# A nanobody against a Rhodotorula CENP-V/GFA protein

The target is a CENP-V/GFA domain-containing protein from Rhodotorula.

Target sequence: MATGKCNCGAISVTLKNGLPESSILCHCMSCRASSGSLFTVNLAVNKADLVIDGEQHLREYADKNTDSGSTLLRRFCGTCGSPIVSVVEGNDETQFLKGALFGKGIPKPAAEIFSRNFESWESARDGVHVAEAMPSH

Starting nanobody, numbered sequentially rather than by an antibody scheme: EVQLQASGGGLVQAGGSLRLSCAASRSLILFNRHGWYRQAPGKQRELVASINIFGRTKYPDSVKGRFAISRDNAENTVYLQMNSLKPEDTAVYYCNTRDVFLAEFWGQGTQVTVSS

All structures and binding effects described here are computed, not measured.

## The binder's loops near target Glu93 and Ser136

The first mutant combines I29G and N32D in CDR1, and the prediction is a setback. Binder Ile29 rests against target Ala110, whereas glycine has no side chain and makes no lasting contact. Asp32 keeps the hydrogen bond that Asn32 makes to target Thr94, but brings a negative charge near target Glu93. Binder Val2 and Phe31 also lose hold of target Ser136. Either substitution could be responsible, and the starting design remains the running best.

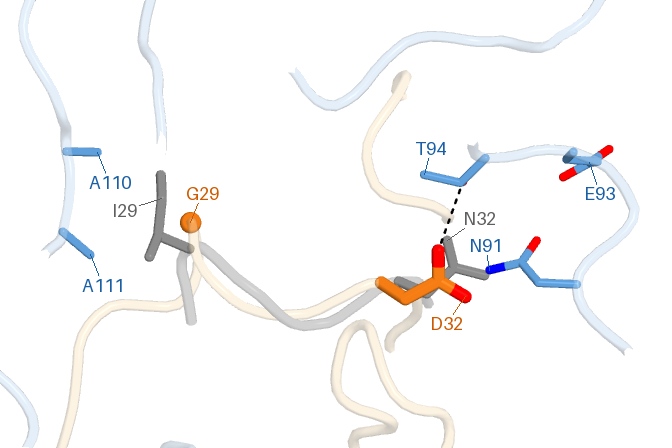
N32D and I29G near target Glu93, Thr94 and Ala110, with old side chains in gray, new ones in orange and target residues in blue. In every panel, a dashed line is a polar contact in that particular model; some don't hold up in repeat predictions, and the text doesn't count them.

Variant F31Y/N52G is modelled as a severely compromised binder. In the running best, Phe31 lies against target Ser136, and Asn52 of CDR2 hydrogen-bonds to target Glu93. The mutant cannot be placed reliably on the target, so its contacts are unknown. Losing the Asn52 amide is a plausible cost, but the added tyrosine hydroxyl may matter too.

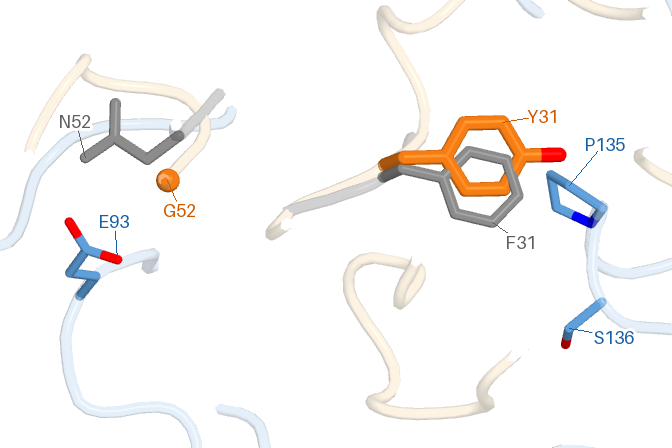
F31Y and N52G beside target Glu93, Pro135 and Ser136.

The R33K/F105Q variant's predicted affinity sinks below that of the running best. Neither arginine nor lysine at binder position 33 holds a steady contact here. In CDR3, the Phe105 ring covers target Ser136, which glutamine only grazes, and binder Val2 loses its backbone hydrogen bond to the same serine. A new salt bridge from binder Arg56 to target Glu93 apparently fails to compensate.

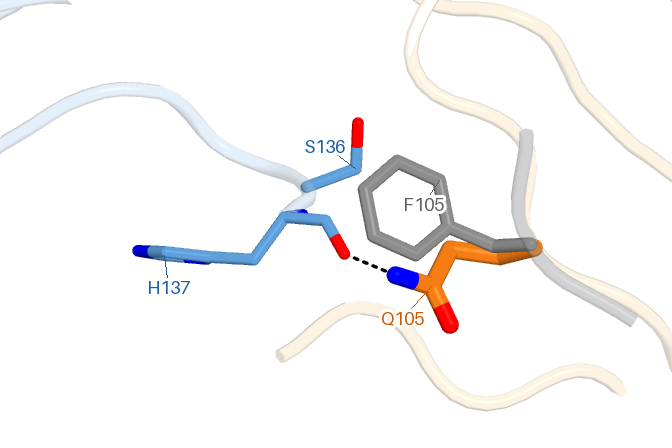
F105Q beside target Ser136 and His137.

Swap in S27T and F54L, and the binder is expected to end up weaker. Thr27 keeps the contact with target His129 and adds a hydrogen bond to it. Binder Phe54, however, spreads across target Ala44, Val45, Asn46 and Thr94, while leucine reaches only Ala44 and Val45. The likely cost is that a smaller, branched side chain cannot cover these strands as a flat ring does.

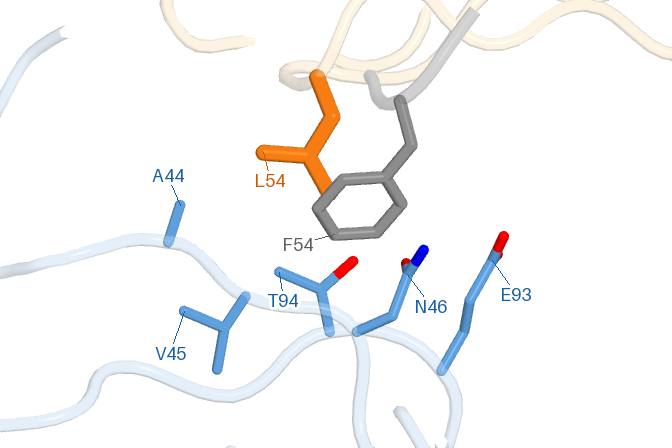
F54L with target Ala44, Val45, Asn46 and Thr94.

## CDR3 and the target surface from Asn91 to the tail

For R26K with L102G, the computed result is a large setback. Binder Arg26 only brushes Pro135 and His137 in the target's C-terminal tail, whereas Leu102 sits against the target loop at Gly90 and Asn91. No dependable binding arrangement emerges for the mutant. Glycine removes the leucine side chain and may loosen CDR3, making it the likelier, though unproven, cause.

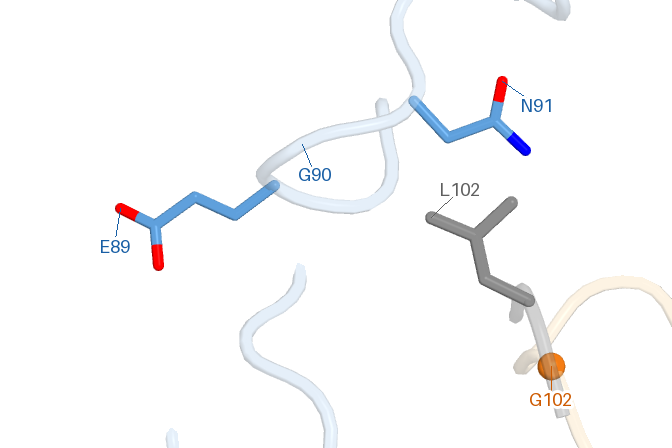
L102G beside target Glu89, Gly90 and Asn91.

Variant H34L/V100F behaves as an improved binder in the prediction. Binder position 34 has no stable target contact before or after. Val100 touches target Phe96 and makes a backbone hydrogen bond to target Asn91; phenylalanine keeps both and extends to target Ala44 and Thr94. The larger ring plausibly fills a partly hydrophobic space that valine leaves open, although an indirect contribution from Leu34 is possible.

Contacts along the tail also rearrange: binder Val2 trades its bond to target Ser136 for contact with Pro135, which binder Phe105 now meets as well. Both substitutions are carried forward in the new running best.

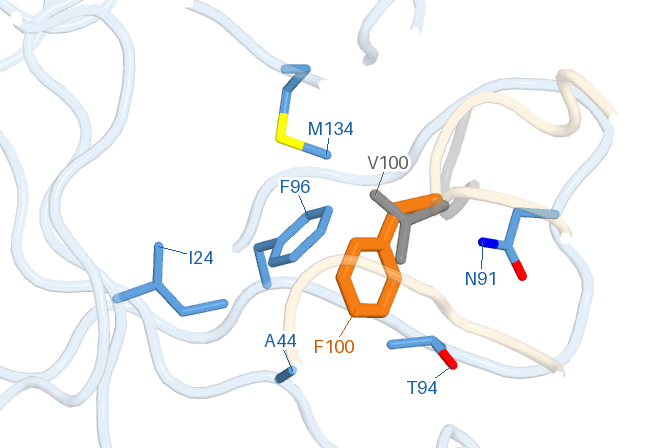
V100F among target Ala44, Asn91, Thr94 and Phe96.

The F31I/L102R variant's computed affinity falls far below that of the running best. Binder Phe31, which now leans on target Pro135, loses its ring, and the leucine beside target Gly90 and Asn91 becomes long and charged. The mutant's placement is too uncertain for contacts to explain the result. Both positions have appeared in large setbacks before, but neither has been changed alone.

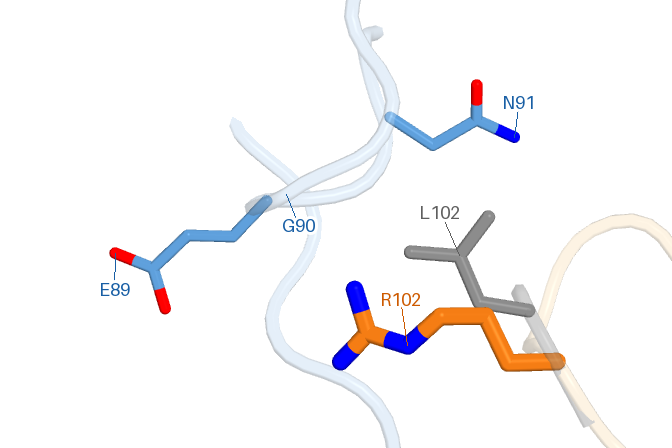
L102R beside target Glu89, Gly90 and Asn91.

With I53D and F100Y swapped in, the binder is predicted to be weaker. Binder position 53 stays at the fringe of the interface near target Thr94, but now carries a charge. Tyr100 keeps the backbone bond to target Asn91 and the contacts with Thr94 and Phe96, while exchanging Ala44 for Met134. Binder Asn32 also loses its hydrogen bonds to target Glu93 and Thr94. Extra polarity at either position may unsettle this patch.

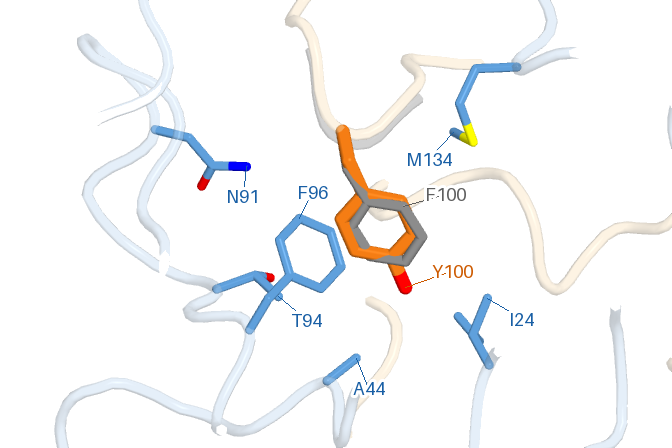
F100Y among target Ala44, Thr94, Phe96 and Met134.

The modelled verdict on R33N with F105Y is a setback. In the running best, Arg33 now forms a salt bridge with target Glu93, which short, neutral asparagine cannot replace. Tyr105 stays on target Ser136 but gives up Pro135. The whole binder shifts, drawing its Ser27 off target His129 and its Ile29 off target Ala110, so the cost may be spread across the interface.

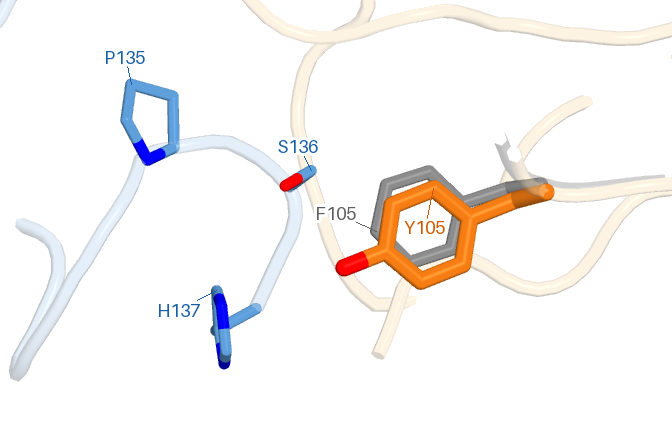
F105Y beside target Pro135, Ser136 and His137.

Variant R26Y/F101W is predicted to behave as an improved binder. Binder Arg26 only skims target His129, Ala131 and Ala133, while tyrosine settles against Ala131 and Pro135, nonpolar surfaces that suit an aromatic face. Trp101 retains the contacts of Phe101 with target Ser68, Val88, Met134 and His137, and its larger ring also reaches Ser70. Nearby, binder Leu30 moves from target Pro135 to Met134. Either new ring could supply the gain, and both join the running best.

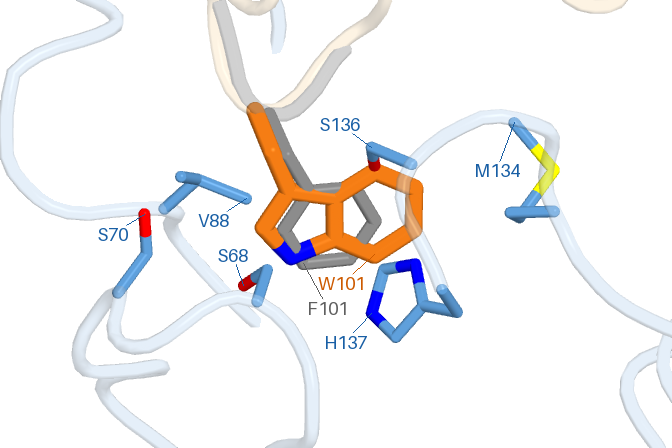
F101W among target Ser68, Ser70, Val88, Met134 and His137.

## CDR1 and CDR2 at target His129 and Thr94

The S27D/N32R variant's affinity is expected to drop below that of the running best. Asp27 hydrogen-bonds to target His129, where serine simply makes close contact. Arg32 might seem a good partner for target Glu93, yet it abandons the hydrogen bonds of Asn32 to Glu93 and Thr94 and only just reaches target Pro135. The binder shifts, and its Val2 and Tyr26 leave that proline. Arginine may be too long for this polar site.

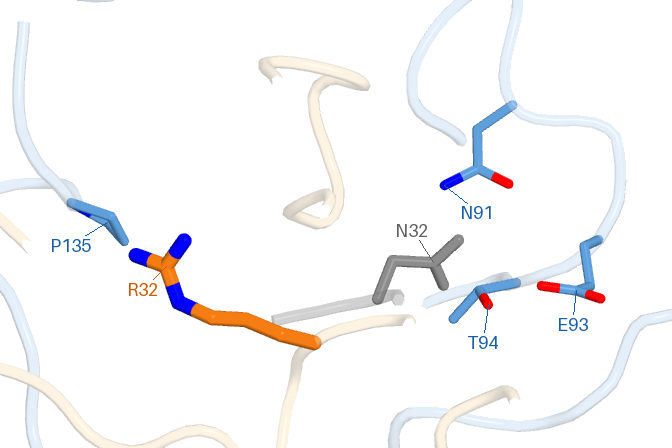
N32R with target Asn91, Glu93, Thr94 and Pro135.

Introduce S27T and F54W, and the modelled binder ends up weaker. Thr27 lies against target His129 just as serine does. Trp54 keeps the contacts with target Ala44, Val45, Asn46 and Thr94, adds Glu93, and hydrogen-bonds to the Ala44 backbone. These contacts do not explain the decline. Because S27T accompanies both F54L and F54W, it could contribute to both results.

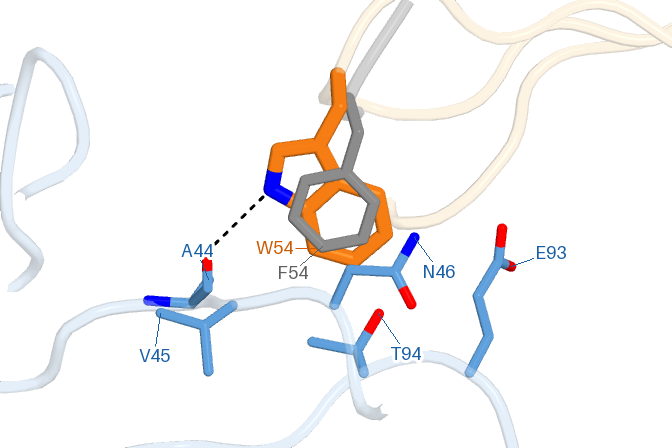
F54W with target Ala44, Val45, Asn46, Glu93 and Thr94.

## The target's tail and the patch around its Ile113

For L30N with D99E, the prediction is a major setback. Binder Leu30 nestles among target Ile24, Ala111, Ile113 and Met134, and binder Asp99 hydrogen-bonds to target Ser136. The mutant has no trustworthy placement. Chemistry suggests that a polar amide is poorly suited to the hydrophobic patch, and that the longer glutamate could misalign the bond to serine.

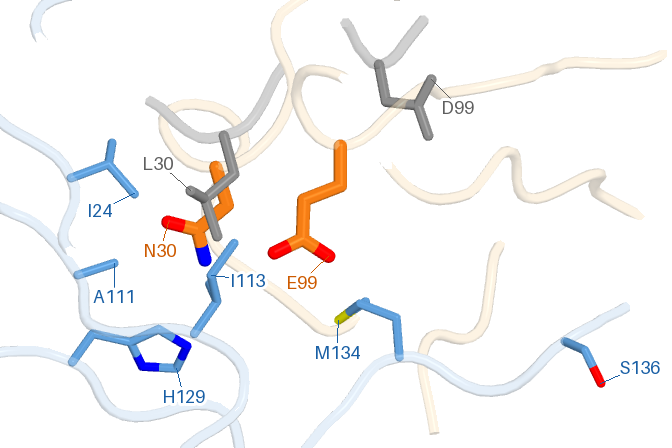
L30N and D99E with target Ile24, Ala111, Ile113, Met134 and Ser136.

Variant N52K/D99Q is computed to be a badly compromised binder. Lys52 makes a salt bridge with target Glu93, which Asn52 now scarcely contacts, but binder Asn32 and Arg33 both lose their bonds to that glutamate. The lysine may therefore displace existing partners instead of adding to them. Meanwhile, Gln99 lies against target Met134 and Pro135 and lacks the aspartate's hydrogen bond to Ser136.

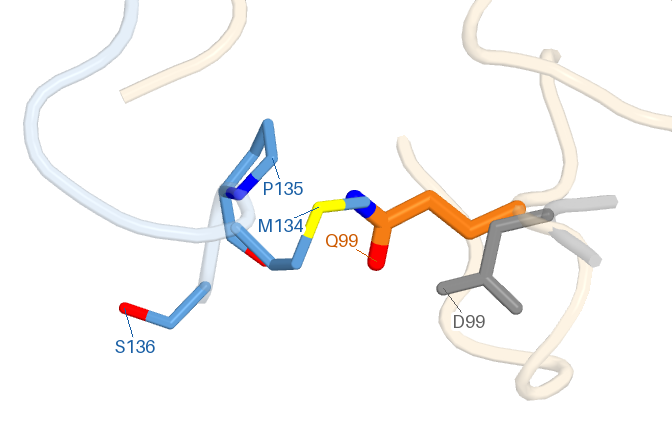
D99Q beside target Met134, Pro135 and Ser136.

The Y26R/N32D variant's predicted affinity falls short of the running best. The restored Arg26 hydrogen-bonds to the backbone of target Ala133 but forfeits the ring's contacts with Ala131 and Pro135. Asp32 bonds to target Asn91 instead of Glu93 and Thr94, perhaps repelled by the glutamate. Binder Leu30 also withdraws from target Ile24, Ala111 and Ile113, showing how a residue can lose contacts without itself being changed.

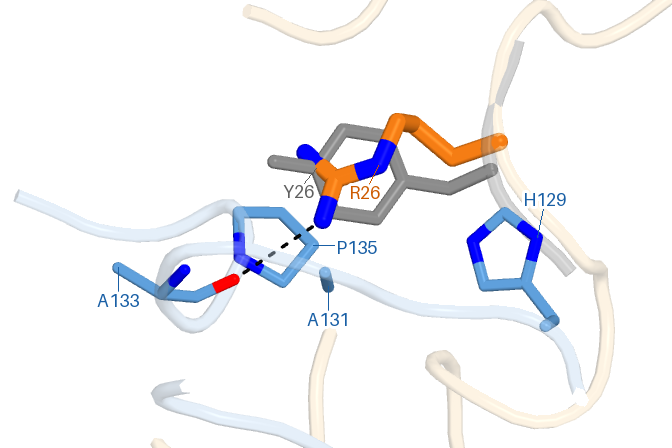
Y26R with target His129, Ala131, Ala133 and Pro135.

Swap in I29L and L30V, and predicted binding weakens. Leu29 preserves the contact with target Ala110. Val30, one carbon shorter than leucine, keeps target Met134 but no longer reaches Ile24, Ala111 or Ile113. The contacts point to position 30 and suggest that hydrophobicity without sufficient reach is not enough.

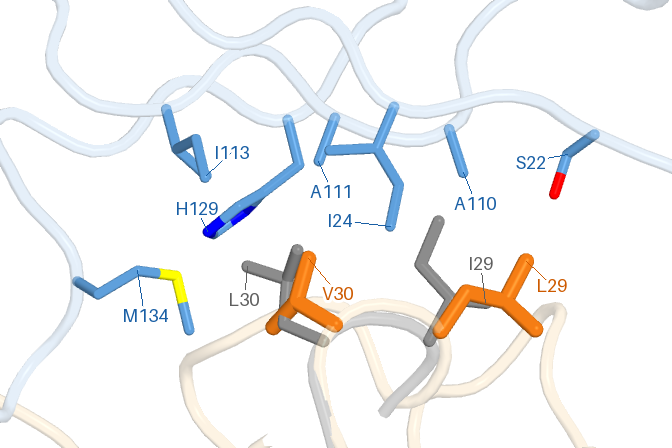
L30V and I29L with target Ile24, Ala110, Ala111, Ile113 and Met134.

The computed outcome of L30F with N32Y is a large setback. Phe30 retains target Ala111, Ile113 and Met134 and adds His129 and Pro135, but misses Ile24, so greater bulk does not reproduce leucine's fit. Tyr32 rests against target Glu93 and Thr94 without the hydrogen bonds of Asn32, and binder Arg33 loses its salt bridge. Disruption of these polar bonds may account for much of the cost.

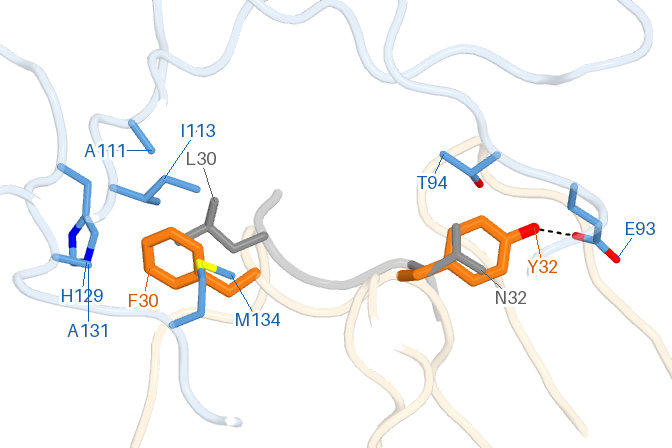
L30F and N32Y with target Glu93, Thr94, Ala111, Ile113 and Met134.

Variant L30I/N52D behaves as a greatly weakened binder in the prediction. Isoleucine matches leucine in size but branches closer to the backbone, and it meets only target Met134 and Pro135. Asp52 has no steady partner and places a negative charge near target Glu93. Binder Asn32 loses its bond to that glutamate, and binder Phe54 leaves target Thr94. Poor shape and charge repulsion may both contribute.

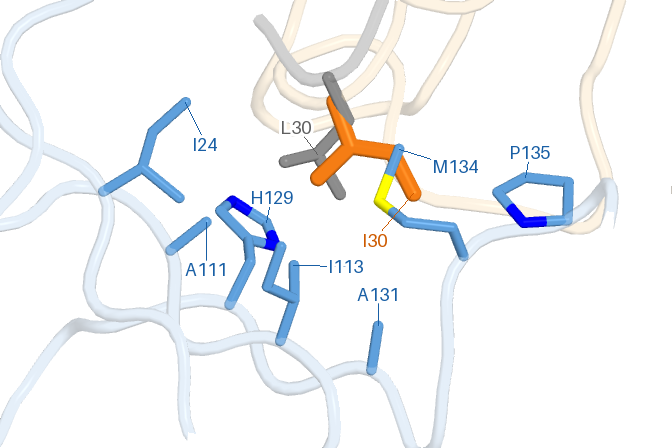
L30I with target Ile24, Ala111, Ile113, Met134 and Pro135.

## The interface as a whole

The best design overall carries R26Y, H34L, V100F and F101W, and is predicted to bind far better than the starting nanobody.

Final sequence: EVQLQASGGGLVQAGGSLRLSCAASYSLILFNRLGWYRQAPGKQRELVASINIFGRTKYPDSVKGRFAISRDNAENTVYLQMNSLKPEDTAVYYCNTRDFWLAEFWGQGTQVTVSS

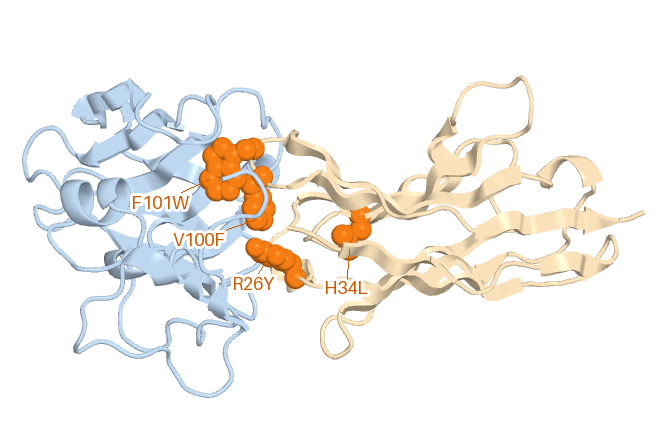
The whole final complex, with the target in pale blue, the binder in pale orange and the side chains that differ from the start as orange spheres.

The predictions favor broad aromatic contact from CDR3: binder Phe100 over target Ala44, Thr94 and Phe96, and binder Trp101 among target Ser68, Ser70, Val88, Met134 and His137. Around these, they favor binder Leu102 against the target loop at Gly90 and Asn91, Phe54 across the target strand from Ala44 to Asn46, and Tyr26 and Phe105 at target Pro135. Since substitutions come in pairs, each positional preference is an inference, and any role for binder Leu34 remains unexplained.

At binder position 30 the predictions favor leucine, the only residue tried that is seen to span target Ile24, Ala111, Ile113 and Met134. The preferred polar contacts are a short, neutral Asn32 bonding to target Glu93 and Thr94, a positive Arg33 pairing with that glutamate, and a short, acidic Asp99 bonding to target Ser136.

The predictions disfavor acidic residues or a competing lysine near target Glu93, bulky residues at binder position 32, polar or differently shaped residues at 30, and glycine or arginine at 102. They favor adding aromatic surface while keeping the leucine contacts and the polar bonds intact.